Client: The target is a peptidase inhibitor family I36 protein from Actinomyces.

Target sequence: MCTGEPDELCTYNPALERNGVCDEGEVCLYYGSDLQGSVSDFRESPKDYGAYQPSCFEFKGEGAGQGECVKNNAASVWNRMHRNMTVYYNSNYSGASQVIPGQSTAKLNSSLIKQNASHDIDWSIQDAYIPG

Starting minibinder sequence: NKFLKKLSKKEQKKARKKAKKYLKKVKKGEITDEDLENIADIFLENALNKKLFRELRDKFEEKNLSVSYRVHAIFDAKVKKLQ

Modelled complex:
């Protein structure tokens, strides 16, 4: 549980994990363009969404694509974190990529639309304090 | 402030060793709130070494996503305090 601060980085509710709703503090992949169709919500950085049911990450939300694997099957992204998310063509964060800035939406570009295999959430320090 | 600097290879090896101890505790289901704080400190000490940071993140996520998420929230709070 995050304490003391009402901000998106500290929003924690385990009932929201992978619940098929794009909640604040998650990165979200959508089956269709323009945030249409089913959604898969994440708080982690999968190395590989997985090629086969039942072990793959699946679209959970209502709509077109529900129940299908997310790998090679997403068209748009809603990044509801304050951290950059990078979507990759290949597993293990490799190949063609597209950065989706925190608190933004994007259509996956022609290299990645329906060709996504992994994504990375950048925990790196932005504007790090270095005293002295 | 040493924990905001890139670590040497020796220091990186020490960080992996510390993380391995906590990964064993995660496997046993014995993680305490104090342990979560200590794990977040490992990530903070390695915040400028992106490769090692990602390696450790992946290991904790694979072991227990709930623990990883809780560590992430604590890490973010610690980073905010530095800013």
């Amino acid at each position: 549980m995050c304490t003391g601060e009402p901000d998106e980085l500290c929003t924690y509710n385990p009932a929201l994990e992978r619940n098929g709703v794009c909640d604040e503090g998650e990165v979200c992949l959508y089956y269709g363009s323009d945030l249409q169709g089913s959604v898969s919500d994440f708080r982690e950085s999968p190395k590989d969404y997985g090629a086969y049911q039942p072990s793959c990450f699946e679209f959970k939300g209502e709509g077109a694509g529900q129940g299908e694997c997310v790998k090679n099957n997403a068209a748009s992204v809603w990044n509801r974190m304050h951290r950059n998310m990078t979507v990759y063509y290949n597993s293990n964060y490799s190949g063609a990529s597209q950065v989706i800035p925190g608190q933004s939406t994007a259509k996956l570009n022609s290299s990645l639309i329906k060709q996504n295999a992994s994504h990375d959430i950048d925990w790196s320090i932005q504007d790090a304090y270095i005293p002295g | 402030n040493k924990f905001l600097k890139k670590l040497s290879k020796k220091e990186q090896k020490k960080a992996r060793k510390k993380a391995k101890k906590y990964l064993k505790k995660v496997k046993k289901g014995e993680i305490t709130d104090e342990d979560l704080e200590n794990i977040a400190d490992i990530f903070l000490e390695n915040a400028l070494n992106k490769k090692l940071f990602r390696e450790l993140r992946d290991k904790f996520e694979e072991k227990n996503l709930s623990v990883s998420y809780r560590v992430h929230a604590i890490f973010d709070a610690k980073v905010k305090k530095l800013q």

Consultant: All structures and effects discussed here are computed predictions, with no laboratory measurement behind them.

Client: What does Ala47Phe/Phe53Tyr do to the binder?

Consultant: Ala47 lies in a loop and Phe53 in helix 3. Their contacts are unknown, since the starting design has no reliable placement on the target. The pair is expected to hurt. The mutant's placement is also uncertain, so no contact explains why.

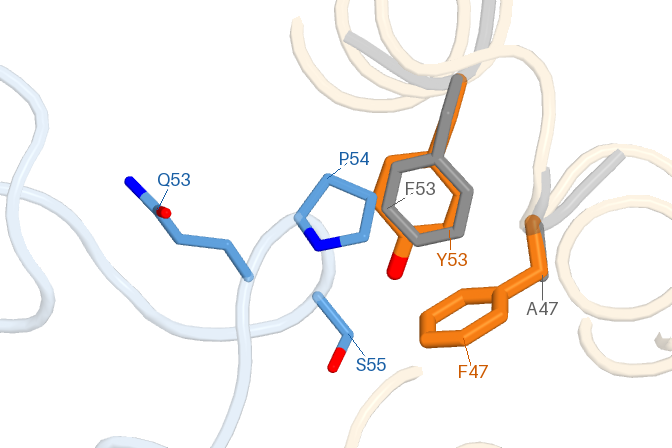
Ala47Phe/Phe53Tyr is shown with the old binder overlaid on the new pose, old side chains in gray, new ones in orange, and target Gln53, Pro54 and Ser55 in blue. In every panel, a dashed line is a polar contact in that particular model; a bond that most other predictions lack is treated as absent in the text.

Client: What about Leu4Pro/Arg54Gln?

Consultant: Neither loop residue Leu4 nor Arg54 in helix 3 has an identifiable partner. This mutant is also expected to hurt. It restricts the backbone and removes a positive charge, leaving the binding mode unresolved.

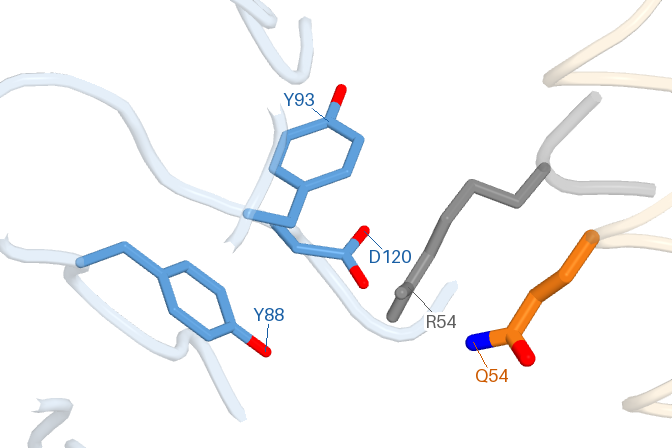
Arg54Gln appears with target Tyr88, Tyr93 and Asp120.

Client: And Ala73Gln/Phe75Glu?

Consultant: Both are nonpolar helix 4 residues with undetermined contacts. Making them polar is expected to hurt, and there is no dependable complex from which to infer a cause.

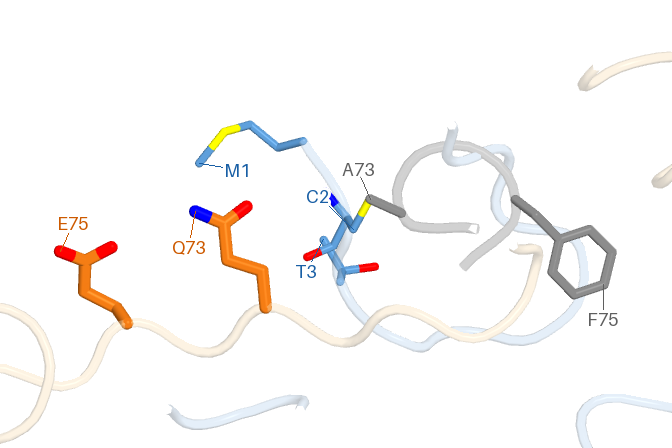
Ala73Gln/Phe75Glu is overlaid near target Met1, Cys2 and Thr3.

Client: How does Arg54His/Asp58Asn fare?

Consultant: These charged residues sit a turn apart in helix 3, their partners unknown. Replacing them is expected to hurt. The binder still finds no clear site, so the reason stays open.

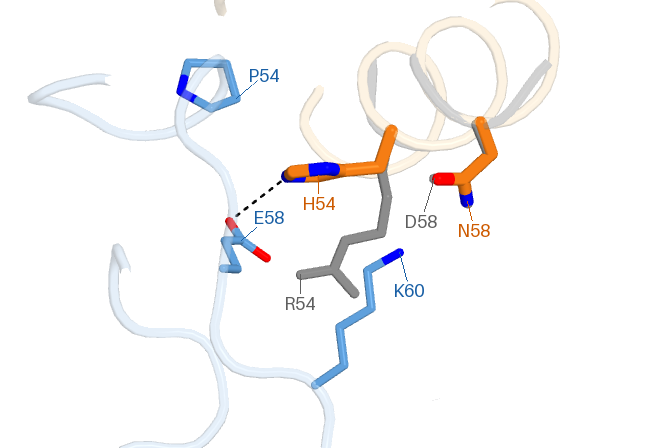
Arg54His/Asp58Asn is overlaid near target Pro54, Glu58 and Lys60.

Client: What happens with Leu65Arg/Leu82Trp?

Consultant: The leucines lie toward opposite ends of helix 4, without assignable contacts. The change is expected to hurt, and neither the new charge nor the large ring has a trustworthy position on the target.

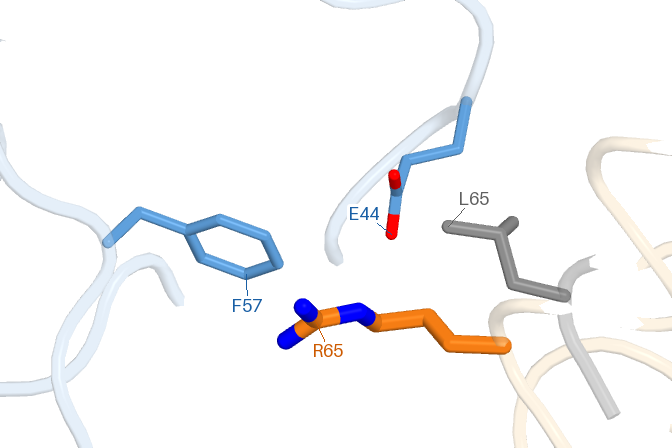
Leu65Arg is drawn with target Glu44 and Phe57.

Client: And Phe75Val/Asp76Glu?

Consultant: What these helix 4 neighbors touch is likewise unknown. Shrinking one and lengthening the other is expected to hurt. Docking remains too uncertain to explain it, and the starting sequence is still the best design so far.

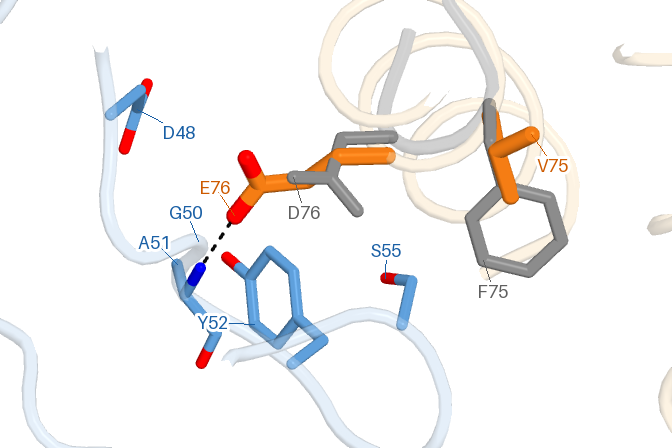
Phe75Val/Asp76Glu is overlaid near target Asp48, Tyr52 and Ser55.

Client: What comes of Leu4Asn/His72Phe?

Consultant: Leu4 in its loop and His72 in helix 4 have no defined partners. Together the mutations are expected to help greatly. The binder now docks convincingly, with Phe72 against target Trp123 and Asn4 grazing target Gln126. Phenylalanine is more hydrophobic than histidine and may suit the tryptophan better, though neither mutation is isolated. Both carry forward.

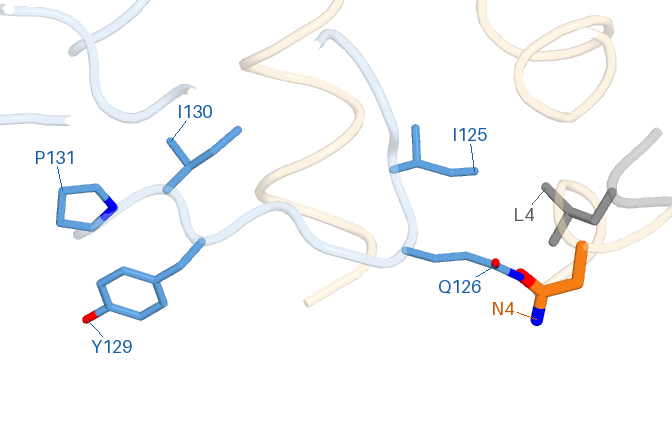
Leu4Asn appears with target Ile125, Gln126 and Tyr129.

Client: On that background, what does Glu37Gln/Leu48Phe do?

Consultant: Glu37 in helix 2 makes no lasting target contact, while loop residue Leu48 just brushes target Gln126. This pair is expected to hurt badly. Gln37 stays unengaged and Phe48 rests on target Ile125, but binder Asp76 and Lys80 lose target Ile130 and Gly132, respectively. The bulkier ring may disturb how the target's tail lies.

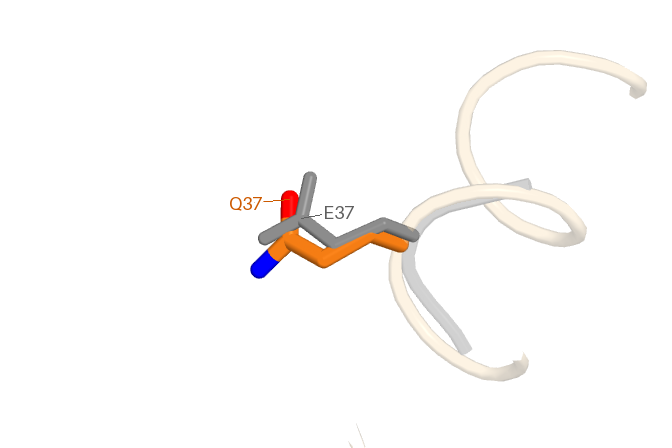
Glu37Gln is overlaid with no target residue near enough to draw.

Client: What about Phe53Met alone?

Consultant: Phe53 in helix 3 lies against target Trp123. Methionine is expected to help, and joins the best design so far. It touches both Trp123 and Ser124 of the target, and the binder shifts. Binder Ala47 gains a backbone-to-backbone hydrogen bond with target Ile125, and binder Lys50 a salt bridge with target Asp122. In exchange, binder Phe75 leaves target Ile125, and binder Asp76 and Lys80 leave target Ile130. A flexible hydrophobic side chain probably lets this target loop settle better than a rigid ring does.

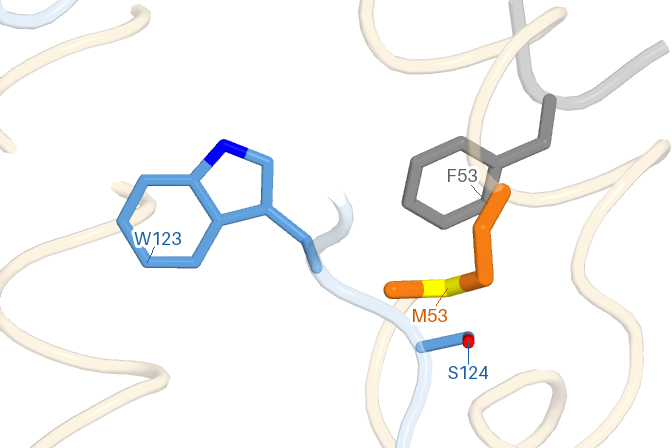
Phe53Met is drawn with target Trp123 and Ser124.

Client: How about Asp33Asn/Glu61Arg?

Consultant: Asp33 in helix 2 skims target Gly4 and Leu9. Glu61 in helix 3 contacts target Glu44 and hydrogen-bonds to the backbone of target Ser45. The mutations are expected to hurt severely, and the binder loses its reliable placement. Arginine's side chain cannot accept a hydrogen bond as glutamate does, which may matter, but the two effects cannot be separated.

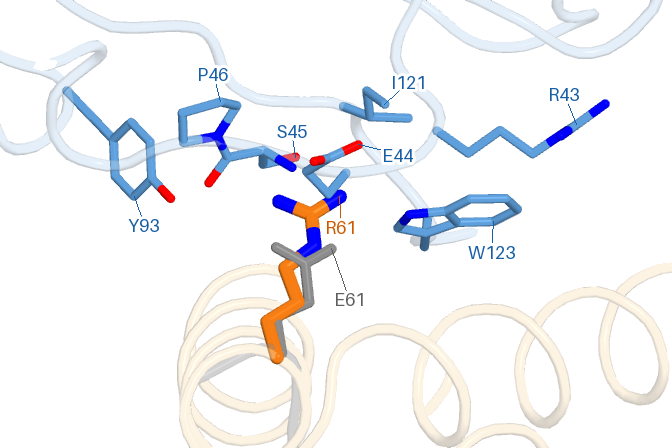
Glu61Arg is laid onto the earlier pose near target Arg43, Glu44 and Ser45.

Client: And Glu62Pro/Tyr69Glu?

Consultant: Glu62 in helix 3 has no regular target partner. Tyr69 in helix 4 nestles against target Tyr12, Glu17, Arg43 and Glu44, hydrogen-bonding to Glu44. This mutant is expected to hurt a great deal. Glu69 still touches the first three but brings negative charge near both glutamates, and binder Arg57 loses target Trp123. Charge repulsion and a proline-distorted helix are both plausible causes.

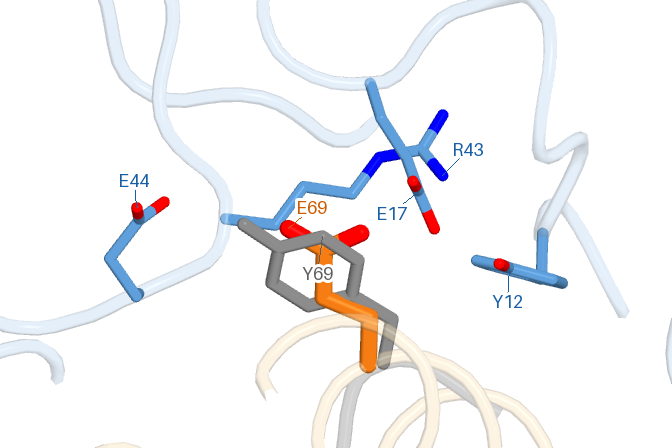
Tyr69Glu appears among target Tyr12, Glu17, Arg43 and Glu44.

Client: What does Met53Tyr/Phe75Tyr give?

Consultant: Met53 and Phe75 meet target Trp123 from helices 3 and 4. Two tyrosines here are expected to hurt sharply. No credible docking remains, so crowding around the tryptophan is only a guess.

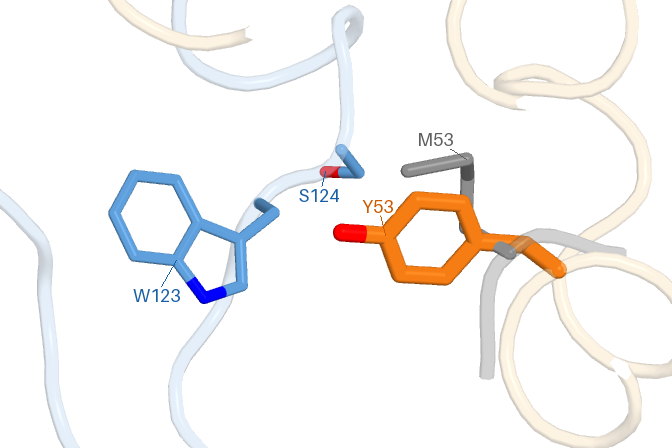
Met53Tyr is shown with target Trp123 and Ser124.

Client: What about Arg54Gln/Asp76Asn?

Consultant: Binder Arg54 lies on target Tyr93 and forms a salt bridge with target Asp120. Binder Asp76 pairs with target Arg83 and touches target Trp123. Neutralizing both is expected to hurt greatly. The placement becomes uncertain, suggesting that one or both salt bridges help orient the binder.

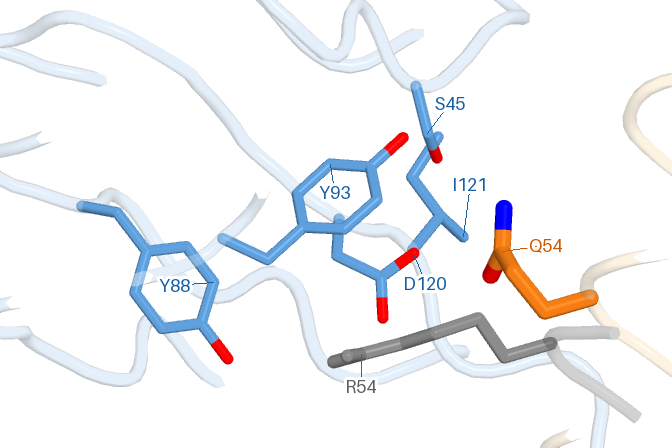
Arg54Gln is drawn near target Tyr88, Tyr93 and Asp120.

Client: How does Asp33Tyr/Lys50Ala compare?

Consultant: Asp33 lightly touches target Gly4 and Leu9, while Lys50 in helix 3 contacts target Ser124 and pairs with target Asp122. The combination is expected to hurt substantially. Tyr33 rests on target Glu5, Pro6 and Leu9, but Ala50 only grazes Ser124. The binder shifts, gaining contacts such as a salt bridge from its Arg70 to target Glu5, while losing others, including its Tyr69 hydrogen bond to target Glu44. The gains apparently cannot offset the missing lysine bridge and other losses.

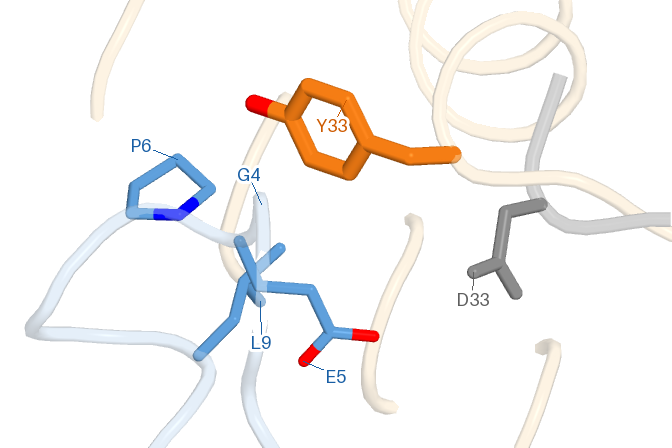
Asp33Tyr appears with target Gly4, Glu5, Pro6 and Leu9.

Client: And Ala47Met/Lys50Arg?

Consultant: Ala47 holds target Ile125 through packing and a backbone hydrogen bond, and Lys50 engages target Asp122 and Ser124. Enlarging both is expected to hurt badly. The binder moves, yet Met47 and Arg50 keep those interactions, salt bridge included. The contacts do not explain this result.

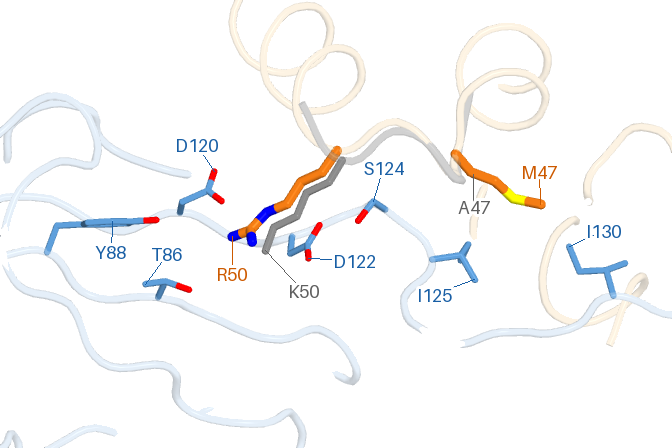
Ala47Met/Lys50Arg is shown with target Asp122, Ser124 and Ile125.

Client: What does Arg54His do by itself?

Consultant: It replaces the arginine that meets target Tyr93 and Asp120, and it is expected to hurt. His54 hydrogen-bonds to target Asp120, Asp122 and the Trp123 backbone, but the salt bridge is gone. Binder Met53 also loses target Ser124, and binder Arg57 loses its packing against target Ser45 and its hydrogen bond to Tyr93. Arginine's reach and charge seem worth more than the added hydrogen bonds.

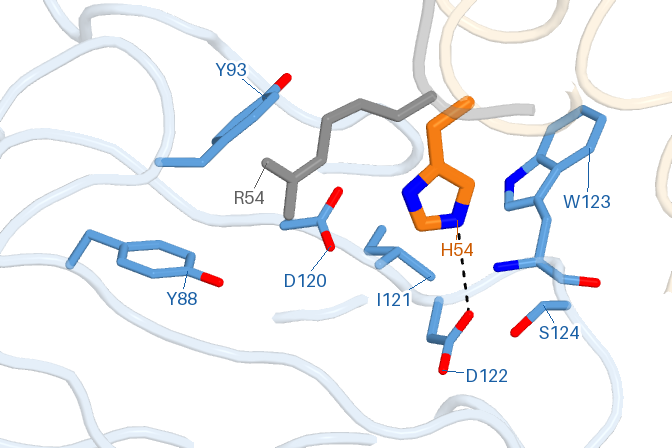
Arg54His is drawn with target Tyr93, Asp120, Asp122 and Trp123.

Client: What about Leu48Lys/Leu82Met?

Consultant: In the best design so far, Leu48 leans on target Ile125, and Leu82 has no persistent target contact. These mutations are expected to hurt. Lys48 trades that packing for a salt bridge with target Asp127, while Met82 remains unengaged. Hydrophobic contact of leucine's size may suit position 48 better, though a contribution from Met82 cannot be excluded.

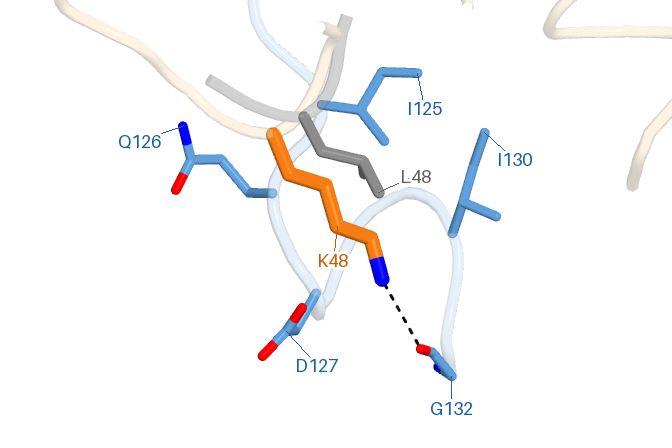
Leu48Lys appears near target Ile125, Gln126 and Asp127.

Client: And Tyr69Phe/Phe75Tyr?

Consultant: Tyr69 sits against target Tyr12, Glu17, Arg43 and Glu44, with a hydrogen bond to Glu44, and Phe75 touches target Trp123. The swap is expected to help, and both mutations are kept. Phe69 retains all four neighbors without the hydrogen bond. Tyr75 stays on Trp123 and adds a hydrogen bond to its backbone. A hydroxyl may be more useful at 75 than at 69, although neither change is isolated. This also hints that Tyr53 is the difficulty in Met53Tyr/Phe75Tyr.

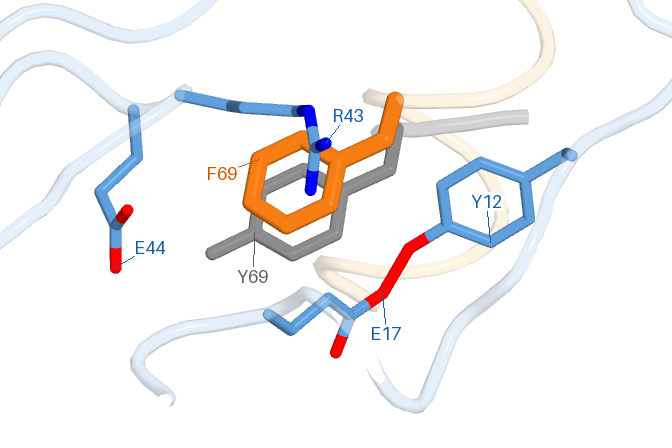
Tyr69Phe is shown among target Tyr12, Glu17, Arg43 and Glu44.

Client: Which design is best overall?

Consultant: The one carrying Leu4Asn/Phe53Met/Tyr69Phe/His72Phe/Phe75Tyr. Relative to the start, these mutations are expected to help greatly, and the interface is predicted with confidence.

Its sequence is: NKFNKKLSKKEQKKARKKAKKYLKKVKKGEITDEDLENIADIFLENALNKKLMRELRDKFEEKNLSVSFRVFAIYDAKVKKLQ

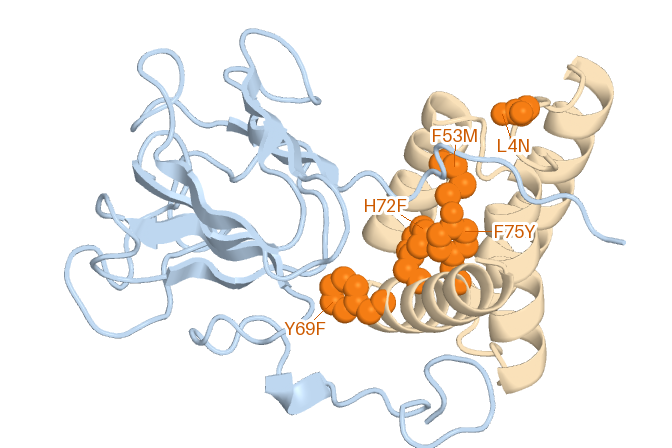
The whole complex shows the target in pale blue and the binder in pale orange, with side chains that differ from the start as orange spheres.

Client: What does this target want from a binder?

Consultant: The predictions favor surrounding target Trp123 with hydrophobic side chains: a flexible methionine at binder position 53, phenylalanine at 72, and a tyrosine at 75 that also bonds to the target's backbone. Nearby, binder Phe3, Ala47 and Val79 cover target Ile125, with Ala47 adding a backbone hydrogen bond. An uncharged aromatic ring at binder position 69 suits the patch around target Tyr12 and Glu44.

Around this core, they favor complementary charges. Binder Lys50 pairs with target Asp122, and binder Arg54 and Arg57 with target Asp120. Binder Asp58, Asp76 and Lys81 meet target Lys47, Arg83 and Glu5, respectively, while binder Glu61 bonds to the backbone of target Ser45.

The clearest thing to avoid in the binder is trading Arg54 for histidine. Less certainly, because the mutations come in pairs, the predictions disfavor negative charge at 69, proline in helix 3, tyrosine at 53, arginine at 61, larger residues at 47, 48 and 50, and removing the charge at 50 or 76. They favor preserving the fit along target Asp120 to Ile125 over adding contacts at its edges.